# Substitutions in a nanobody directed at a PTS IIB subunit

The target is the lactose/cellobiose-specific IIB subunit of the PTS system.

Target sequence: MKKIYLFCSAGMSTSLVAARMQAAADAHKLPLDIQAFPIASMDTTVAETNPDMILLGPQVKFKFDETKDKYADQGIPVSVIDAKDYGNVDAERILKRALLDLKESRGK

Starting nanobody, numbered sequentially and not by an antibody scheme: QLQLVESGGGLVQAGGSMRLSCAASGTIDDYIVGWHRQAPGKQRELVAKILYFLIYYDDSVKGRFTISRDNTKNTVYLQMNSLKVEDTAVYYCAALNFLSSTEEYWGQGTQVTVSS

In silico complex, binder last:
């Protein structure tokens, strides 16, 4: 079971995105746990759950470099959700991009 | 048009092992590739599925079967250990382009027979 955790400032919209991504993963029988959390809780959540990937919502894109550097030693890849896909709640495209990024981070 | 060809089936004694191969005519790097089986008189069922490093097993085969792939050979394997008579079926390889979600491709199947 791989954990893909979303962090953003807007809890309700991000929770909807995560729920639809989980539904898409379940439809494909992919062993994923996809959840959303407030950005303010990131340090605690990551320490307690050790996610396989962090996705930042577009509203917190400015935290990308800081977040990537913070978790680089733990081997946790960080990506930013595309603003258009987030606004459209295009969970299938977000999931596809997340899995491609996760694949690339694990090496070729 | 992706073509899939299964091989490696045959007759094996209960408790034995067998390895199935699914050779694709092109790249399957971004395909969800699955093994399905259909026993006589039963519905086709998913056995195992792989996308990148993500792997799913049906509970009936977990711990006995291992799915893997070699992208340089465009081939997906199913290593079947501790075989049971209940594993007797035609085994099919299927591939779905994960990125496009447009079309699912199927092989013709390979027979696996487990004798007691």
């Amino acid at each position: 079971m791989k954990k893909i955790y979303l962090f953003c400032s807007a809890g309700m919209s991000t929770s909807l995105v995560a729920a639809r991504m989980q539904a898409a993963a379940d439809a494909h029988k992919l062993p994923l746990d996809i959840q959303a959390f407030p950005i303010a809780s990131m340090d605690t959540t990551v320490a307690e759950t050790n996610p396989d990937m962090i996705l930042l919502g577009p509203q917190v894109k400015f935290k990308f470099d800081e977040t990537k550097d913070k978790y680089a030693d733990q081997g946790i890849p960080v990506s930013v959700i595309d603003a258009k896909d987030y606004g459209n709640v295009d969970a299938e495209r977000i999931l596809k991009r997340a899995l491609l990024d996760l694949k690339e981070s694990r090496g070729k | 048009q992706l073509q899939l060809v299964e091989s490696g089936g045959g007759l094996v004694q209960a408790g034995g092992s067998m390895r199935l191969s699914c050779a694709a005519s092109g790249t399957i790097d971004d395909y969800i590739v699955g093994w399905h089986r259909q026993a006589p008189g039963k519905q086709r069922e998913l056995v195992a599925k792989i996308l990148y490093f993500l792997i799913y097993y049906d509970d009936s085969v977990k711990g006995r079967f291992t799915i893997s792939r070699d992208n340089t050979k465009n081939t997906v394997y199913l290593q079947m250990n501790s075989l049971k008579v209940e594993d007797t079926a035609v085994y099919y390889c299927a591939a779905l382009n994960f990125l496009s979600s447009t079309e699912e491709y199927w092989g013709q199947g390979t027979q696996v027979t487990v004798s007691s």

All structures and outcomes described here are computed predictions, and none has been tested by experiment.

## Trial 1: L54H

Histidine replaces the binder's Leu54, a CDR2 residue lying against target Lys2, Leu30, Pro31, Leu32 and Leu99. Predicted affinity is severely compromised. The model cannot place the variant reliably, probably because a polar ring suits this largely hydrophobic patch poorly. The starting design remains the parent, the best design so far, on which each trial builds.

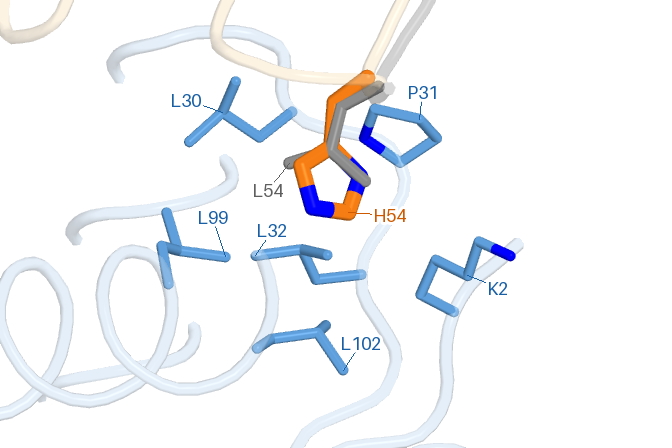
L54H beside target Lys2, Leu30, Pro31, Leu32, Leu99 and Leu102, with the old side chain gray, the new one orange and target residues blue. Only one of the repeated predictions is pictured each time, with dashes for its possible hydrogen bonds; the text goes by what most predictions agree on, which may be fewer bonds.

## Trial 2: L54E

The same leucine, with its mostly nonpolar contacts, becomes glutamate. Introducing L54E sharply lowers predicted affinity, and the parent is kept. Again no dependable binding mode emerges. Burying a carboxylate among leucines likely costs more than any attraction to target Lys2 repays.

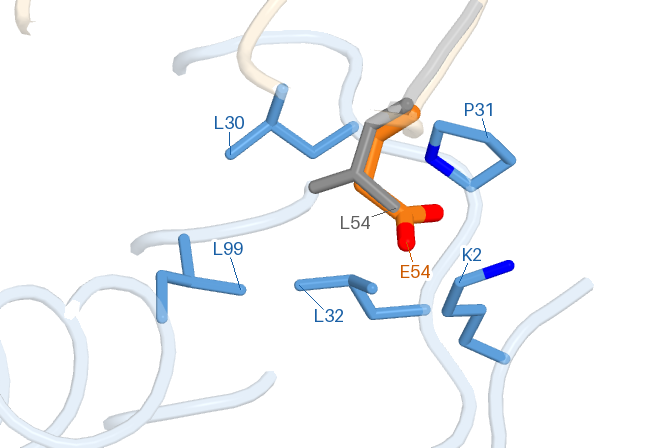
L54E with target Lys2, Leu30, Pro31, Leu32 and Leu99.

## Trial 3: Y56G

The binder is altered by Y56G, removing a CDR2 ring that rests on target Lys29. Its modelled grip is greatly loosened, so Tyr56 stays. Gly56 makes no lasting contact. Binder Tyr52 and Phe98 gain target Leu100 and Leu95, respectively, but binder Asp30 loses its salt bridge to target Lys103, and binder Leu99 leaves target Leu100. Lost packing and a more flexible backbone may together shift the interface.

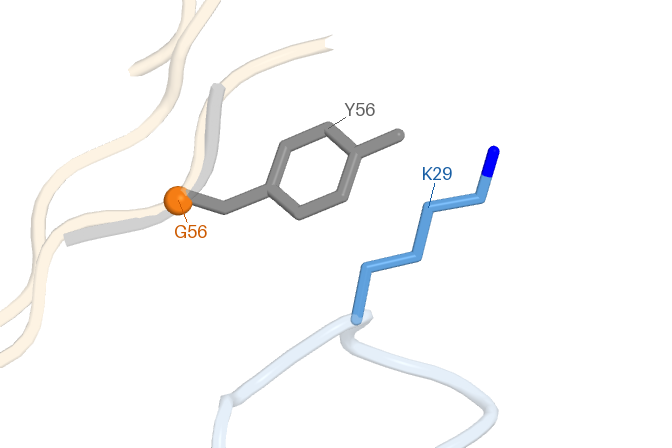
Y56G with target Lys29.

## Trial 4: F53T

Threonine replaces CDR2 Phe53, which contacts target Lys2, Leu102, Lys103 and Arg106. Per the model, F53T probably lowers affinity, and it is set aside. Thr53 only grazes Lys2, apparently being too short to cover the leucine and the aliphatic stems of the basic residues.

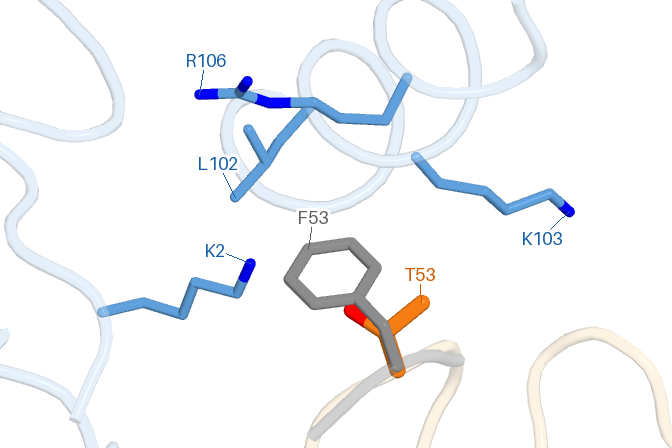
F53T with target Lys2, Leu102, Lys103 and Arg106.

## Trial 5: L96Y

Binder Leu96, in CDR3, just brushes target His28. When L96Y is applied, binding is expected to strengthen, and the variant becomes the parent. Tyr96 both lies against His28 and hydrogen-bonds to it. The longer, polar-tipped ring seems to turn a marginal contact into a useful one, outweighing the lost contact between framework Leu46 and target Lys29.

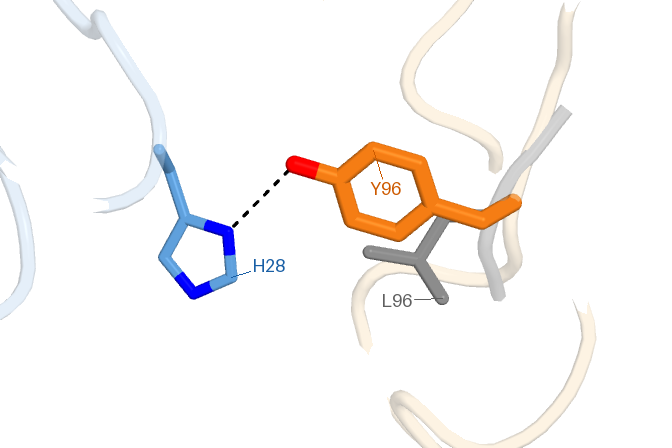
L96Y with target His28.

## Trial 6: S101D

Aspartate replaces CDR3 Ser101, which lightly touches target Lys96. The variant shows a large predicted affinity loss and is discarded. Although an acid beside a lysine looks attractive, the model finds no trustworthy arrangement, so contacts cannot explain the result. Repulsion from nearby target Glu92 is one possibility.

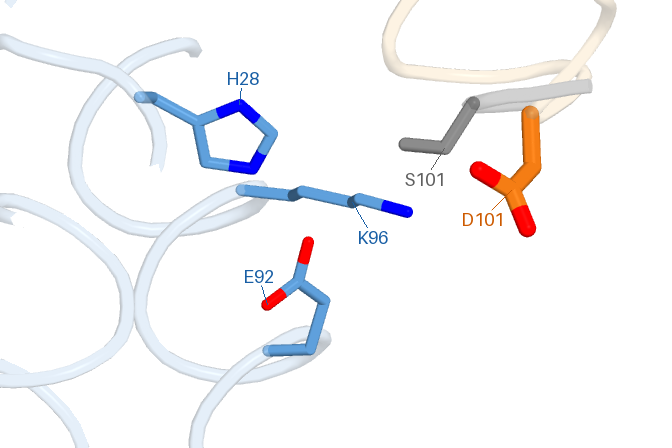
S101D laid onto the parent's pose, with target His28, Glu92 and Lys96.

## Trial 7: F53D

Binder Phe53, set against target Lys2, Leu102, Lys103 and Arg106, becomes aspartate. Predicted affinity is compromised, and the parent stands. Asp53 forms a salt bridge with Lys2 but gives up the ring's other contacts, while binder Tyr96 loses its hydrogen bond to target His28. Even in these basic surroundings, a complementary charge appears to be worth less than broad packing.

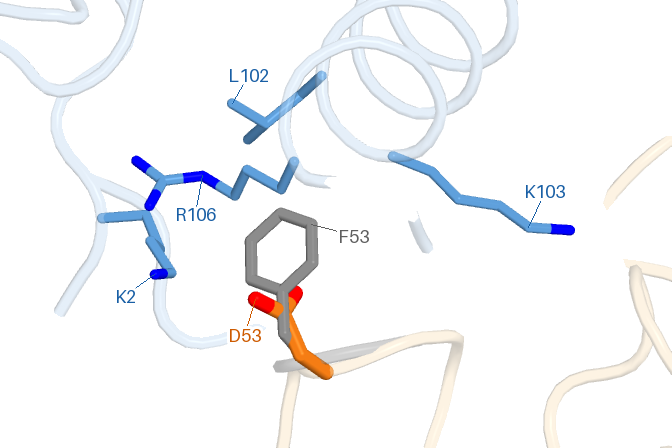
F53D with target Lys2, Leu102, Lys103 and Arg106.

## Trial 8: F53Y

Tyrosine adds only a hydroxyl to the same ring, amid the target's Leu102 and its basic neighbours. Introducing F53Y markedly lowers computed affinity, so Phe53 is retained. Tyr53 still meets target Lys2, Leu102 and Arg106, but not Lys103. Binder Tyr96 loses its hydrogen bond to target His28, although binder Leu46 regains target Lys29. The hydroxyl may force the ring to move, suggesting a site closely fitted to phenylalanine.

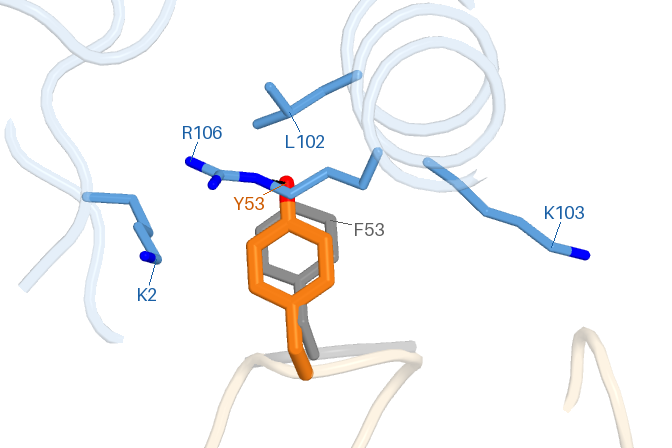
F53Y with target Lys2, Leu102, Lys103 and Arg106.

## Trial 9: Y52H

The binder receives histidine in place of CDR2 Tyr52, which leans on target Leu99 and Lys103. Its predicted hold becomes far weaker, and the substitution is dropped. No convincing complex is obtained. A smaller, more polar ring plausibly covers this helical surface too poorly.

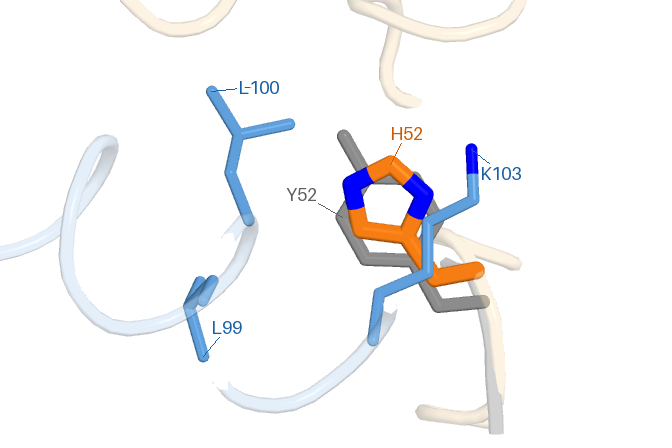
Y52H with target Leu99, Leu100 and Lys103.

## Trial 10: Y52W

Tryptophan replaces the same tyrosine over target Leu99 and Lys103. According to the model, Y52W probably boosts affinity, and it joins L96Y in the parent. Trp52 keeps both contacts and extends to target Leu100, while binder Leu46 returns to target Lys29. The larger indole likely buries more of the helix's hydrophobic face, consistent with the poor result for histidine.

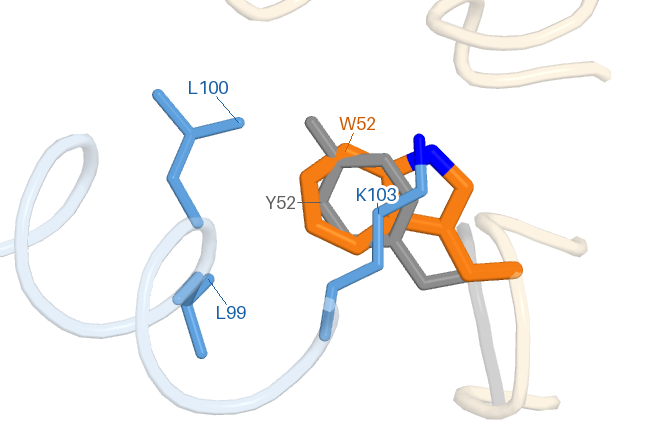
Y52W with target Leu99, Leu100 and Lys103.

## Trial 11: L99F+T102P

In CDR3, Leu99 becomes phenylalanine and Thr102 becomes proline. The leucine contacts target Lys96 and Leu100, with a backbone hydrogen bond to Lys96, whereas the threonine has no stable partner. With both applied, modelled binding should persist about unchanged, so the pair is not adopted.

Phe99 keeps the packing without the hydrogen bond, and Pro102 remains unengaged. Binder Ile32, Lys49 and Leu54 lose packing against target His28, Lys29 and Leu30, respectively. A benefit from one substitution could mask a cost from the other, but this trial cannot separate them.

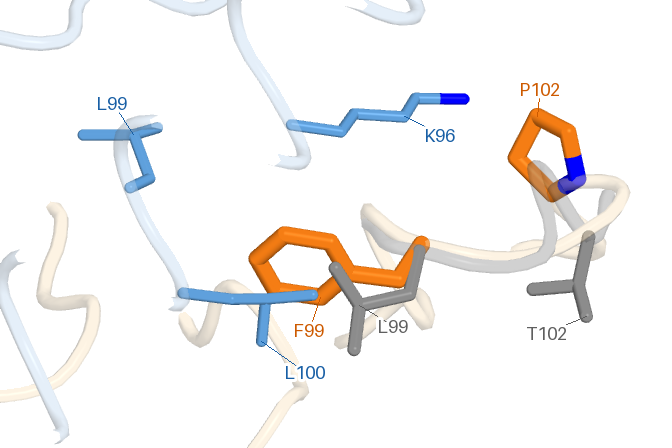
L99F+T102P with target Lys96, Leu99 and Leu100.

## Trial 12: S100G

Glycine replaces CDR3 Ser100, which has no persistent target contact. The prediction is approximate parity in affinity, and the parent is unchanged. Gly100 skims target Lys96, while binder Ser101 loses the hydrogen bond it makes to that lysine in the parent. That bond may contribute little, or added loop freedom may compensate.

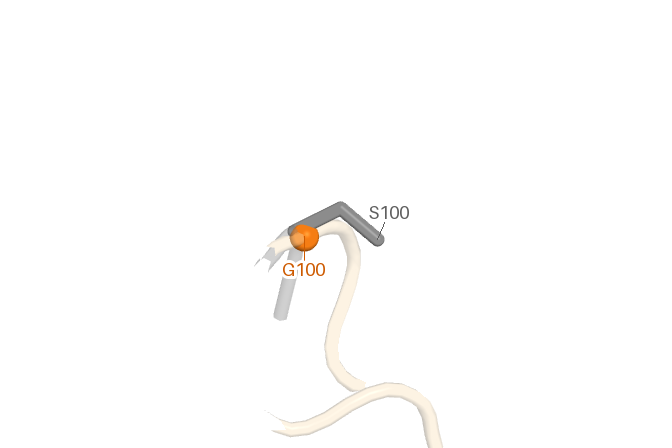
S100G, with no target residue close enough to be drawn.

## Trial 13: V33A

CDR1 Val33, which does not steadily engage the target, is shortened to alanine. Predicted affinity is essentially unaltered, and the valine stays. Ala33 is equally uninvolved, which probably explains why the smaller side chain is tolerated.

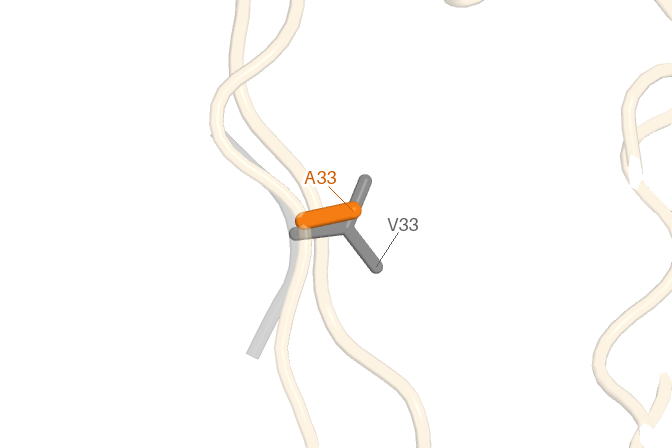
V33A, with no target residue near enough to appear.

## Trial 14: F98D

Aspartate replaces CDR3 Phe98, which in the parent nestles among target His28, Leu30, Leu95, Lys96 and Leu99 and makes a backbone hydrogen bond to Lys96. Introducing F98D greatly reduces predicted affinity, so it is rejected.

Asp98 contacts only Lys96, forming a salt bridge. Binder Leu99 picks up target His28 and Leu95, including a backbone hydrogen bond to the histidine, but binder Tyr96 loses His28 and binder Lys49 no longer lies against target Lys29. The phenyl ring seems to anchor CDR3 in a way that an ion pair cannot.

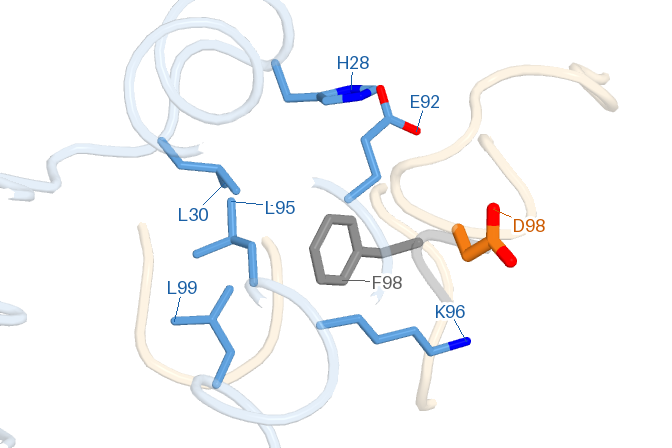
F98D with target His28, Leu30, Glu92, Leu95, Lys96 and Leu99.

## Trial 15: K49H

The binder is altered by K49H, at a CDR2 lysine that hydrogen-bonds to the backbone of target His28 and lies along target Lys29. Its computed grip stays much as it was, and the parent keeps Lys49. His49 preserves those contacts and adds a hydrogen bond to the Lys29 backbone. Binder Tyr96, however, loses its hydrogen bond to His28, so gain and loss may cancel.

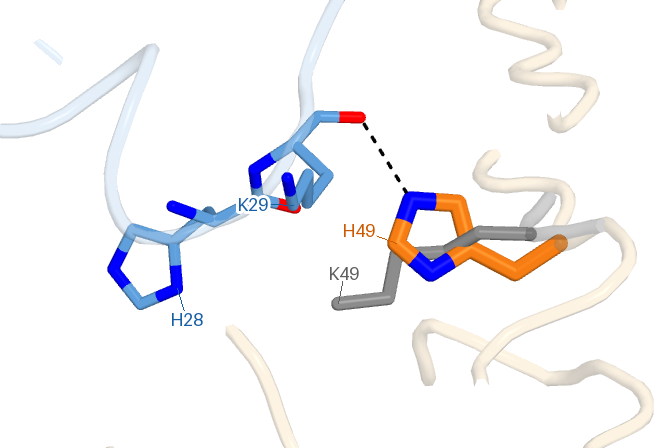
K49H with target His28 and Lys29.

## Trial 16: K49Y

Tyrosine replaces the same lysine beside target His28 and Lys29. Per the model, K49Y probably lowers affinity by a wide margin, and it is not carried forward. Tyr49 hydrogen-bonds to the backbone of both residues and presses on target Lys29 and Leu30. Yet binder Leu51 and Leu54 lose Leu30, and binder Ile32 loses His28. The bulky ring appears to win its contacts by crowding out its neighbours, which the smaller histidine avoids.

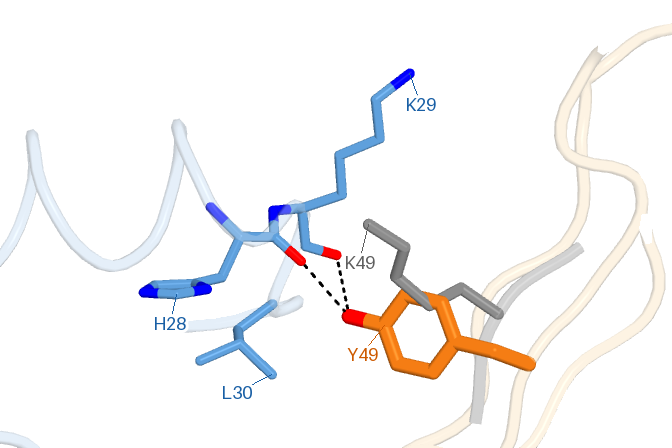
K49Y with target His28, Lys29 and Leu30.

## Trial 17: L99F+S100G

Phenylalanine replaces binder Leu99, which touches target Lys96 and Leu100, and glycine replaces the binder's unengaged Ser100. When both are applied, binding is predicted to strengthen, and this variant becomes the parent.

Phe99 retains both packing partners, and Gly100 makes no sustained contact. Target Lys96 loses its hydrogen bonds with the backbone of binder residue 99 and with binder Ser101, so the contacts do not explain the gain. Since S100G alone and L99F+T102P are both roughly neutral, glycine may let the larger ring settle better, although L99F is never tested alone.

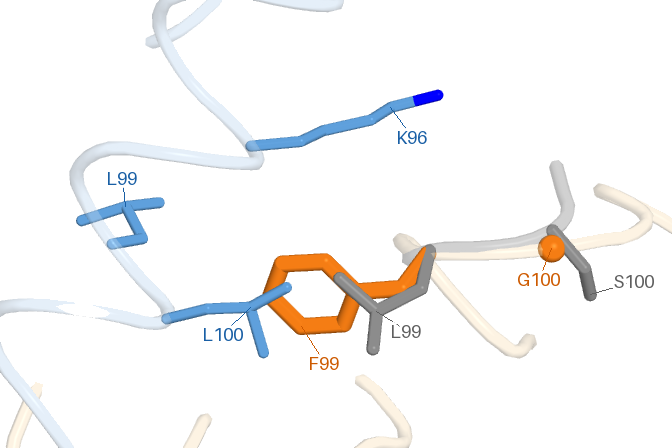
L99F+S100G with target Lys96, Leu99 and Leu100.

## Y52W+L96Y+L99F+S100G

The best design overall carries Y52W+L96Y+L99F+S100G. It is predicted to bind far better than the starting nanobody, and its interface is modelled with confidence.

Final sequence: QLQLVESGGGLVQAGGSMRLSCAASGTIDDYIVGWHRQAPGKQRELVAKILWFLIYYDDSVKGRFTISRDNTKNTVYLQMNSLKVEDTAVYYCAAYNFFGSTEEYWGQGTQVTVSS

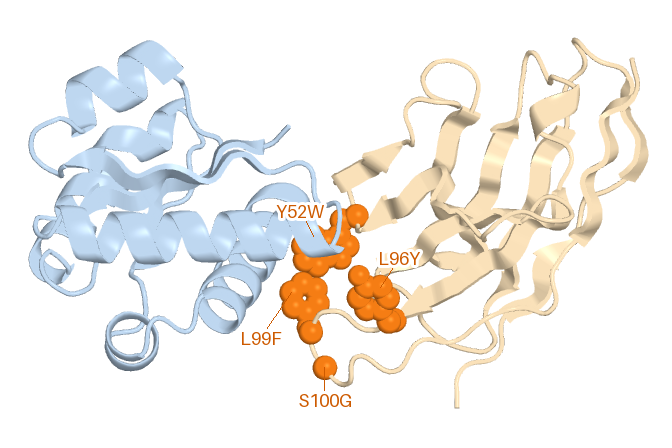
The whole final complex, with the target pale blue, the binder pale orange and side chains that differ from the start as orange spheres.

The predictions favor a binder that covers the target's leucines and lysine stems with hydrophobic and aromatic side chains. In CDR2, this means tryptophan at 52 over target Leu99, Leu100 and Lys103, phenylalanine at 53 beside target Leu102, leucine at 54 against target Leu30 to Leu32, and tyrosine at 56 on target Lys29. In CDR3, it means tyrosine at 96 to engage target His28, phenylalanine at 98 as an anchor, and phenylalanine at 99 paired with glycine at 100. Polar support comes from binder Asp30, salt-bridged to target Lys103, and from lysine or histidine at binder position 49, hydrogen-bonded to the target backbone.

The predictions disfavor acids at binder positions 53, 54, 98 and 101, despite the nearby target lysines. They also weigh against histidine at 52 or 54, threonine at 53, glycine at 56, and tyrosine at 49 or 53. Added bulk seems to help where it reaches uncovered target surface while leaving the central contacts in place.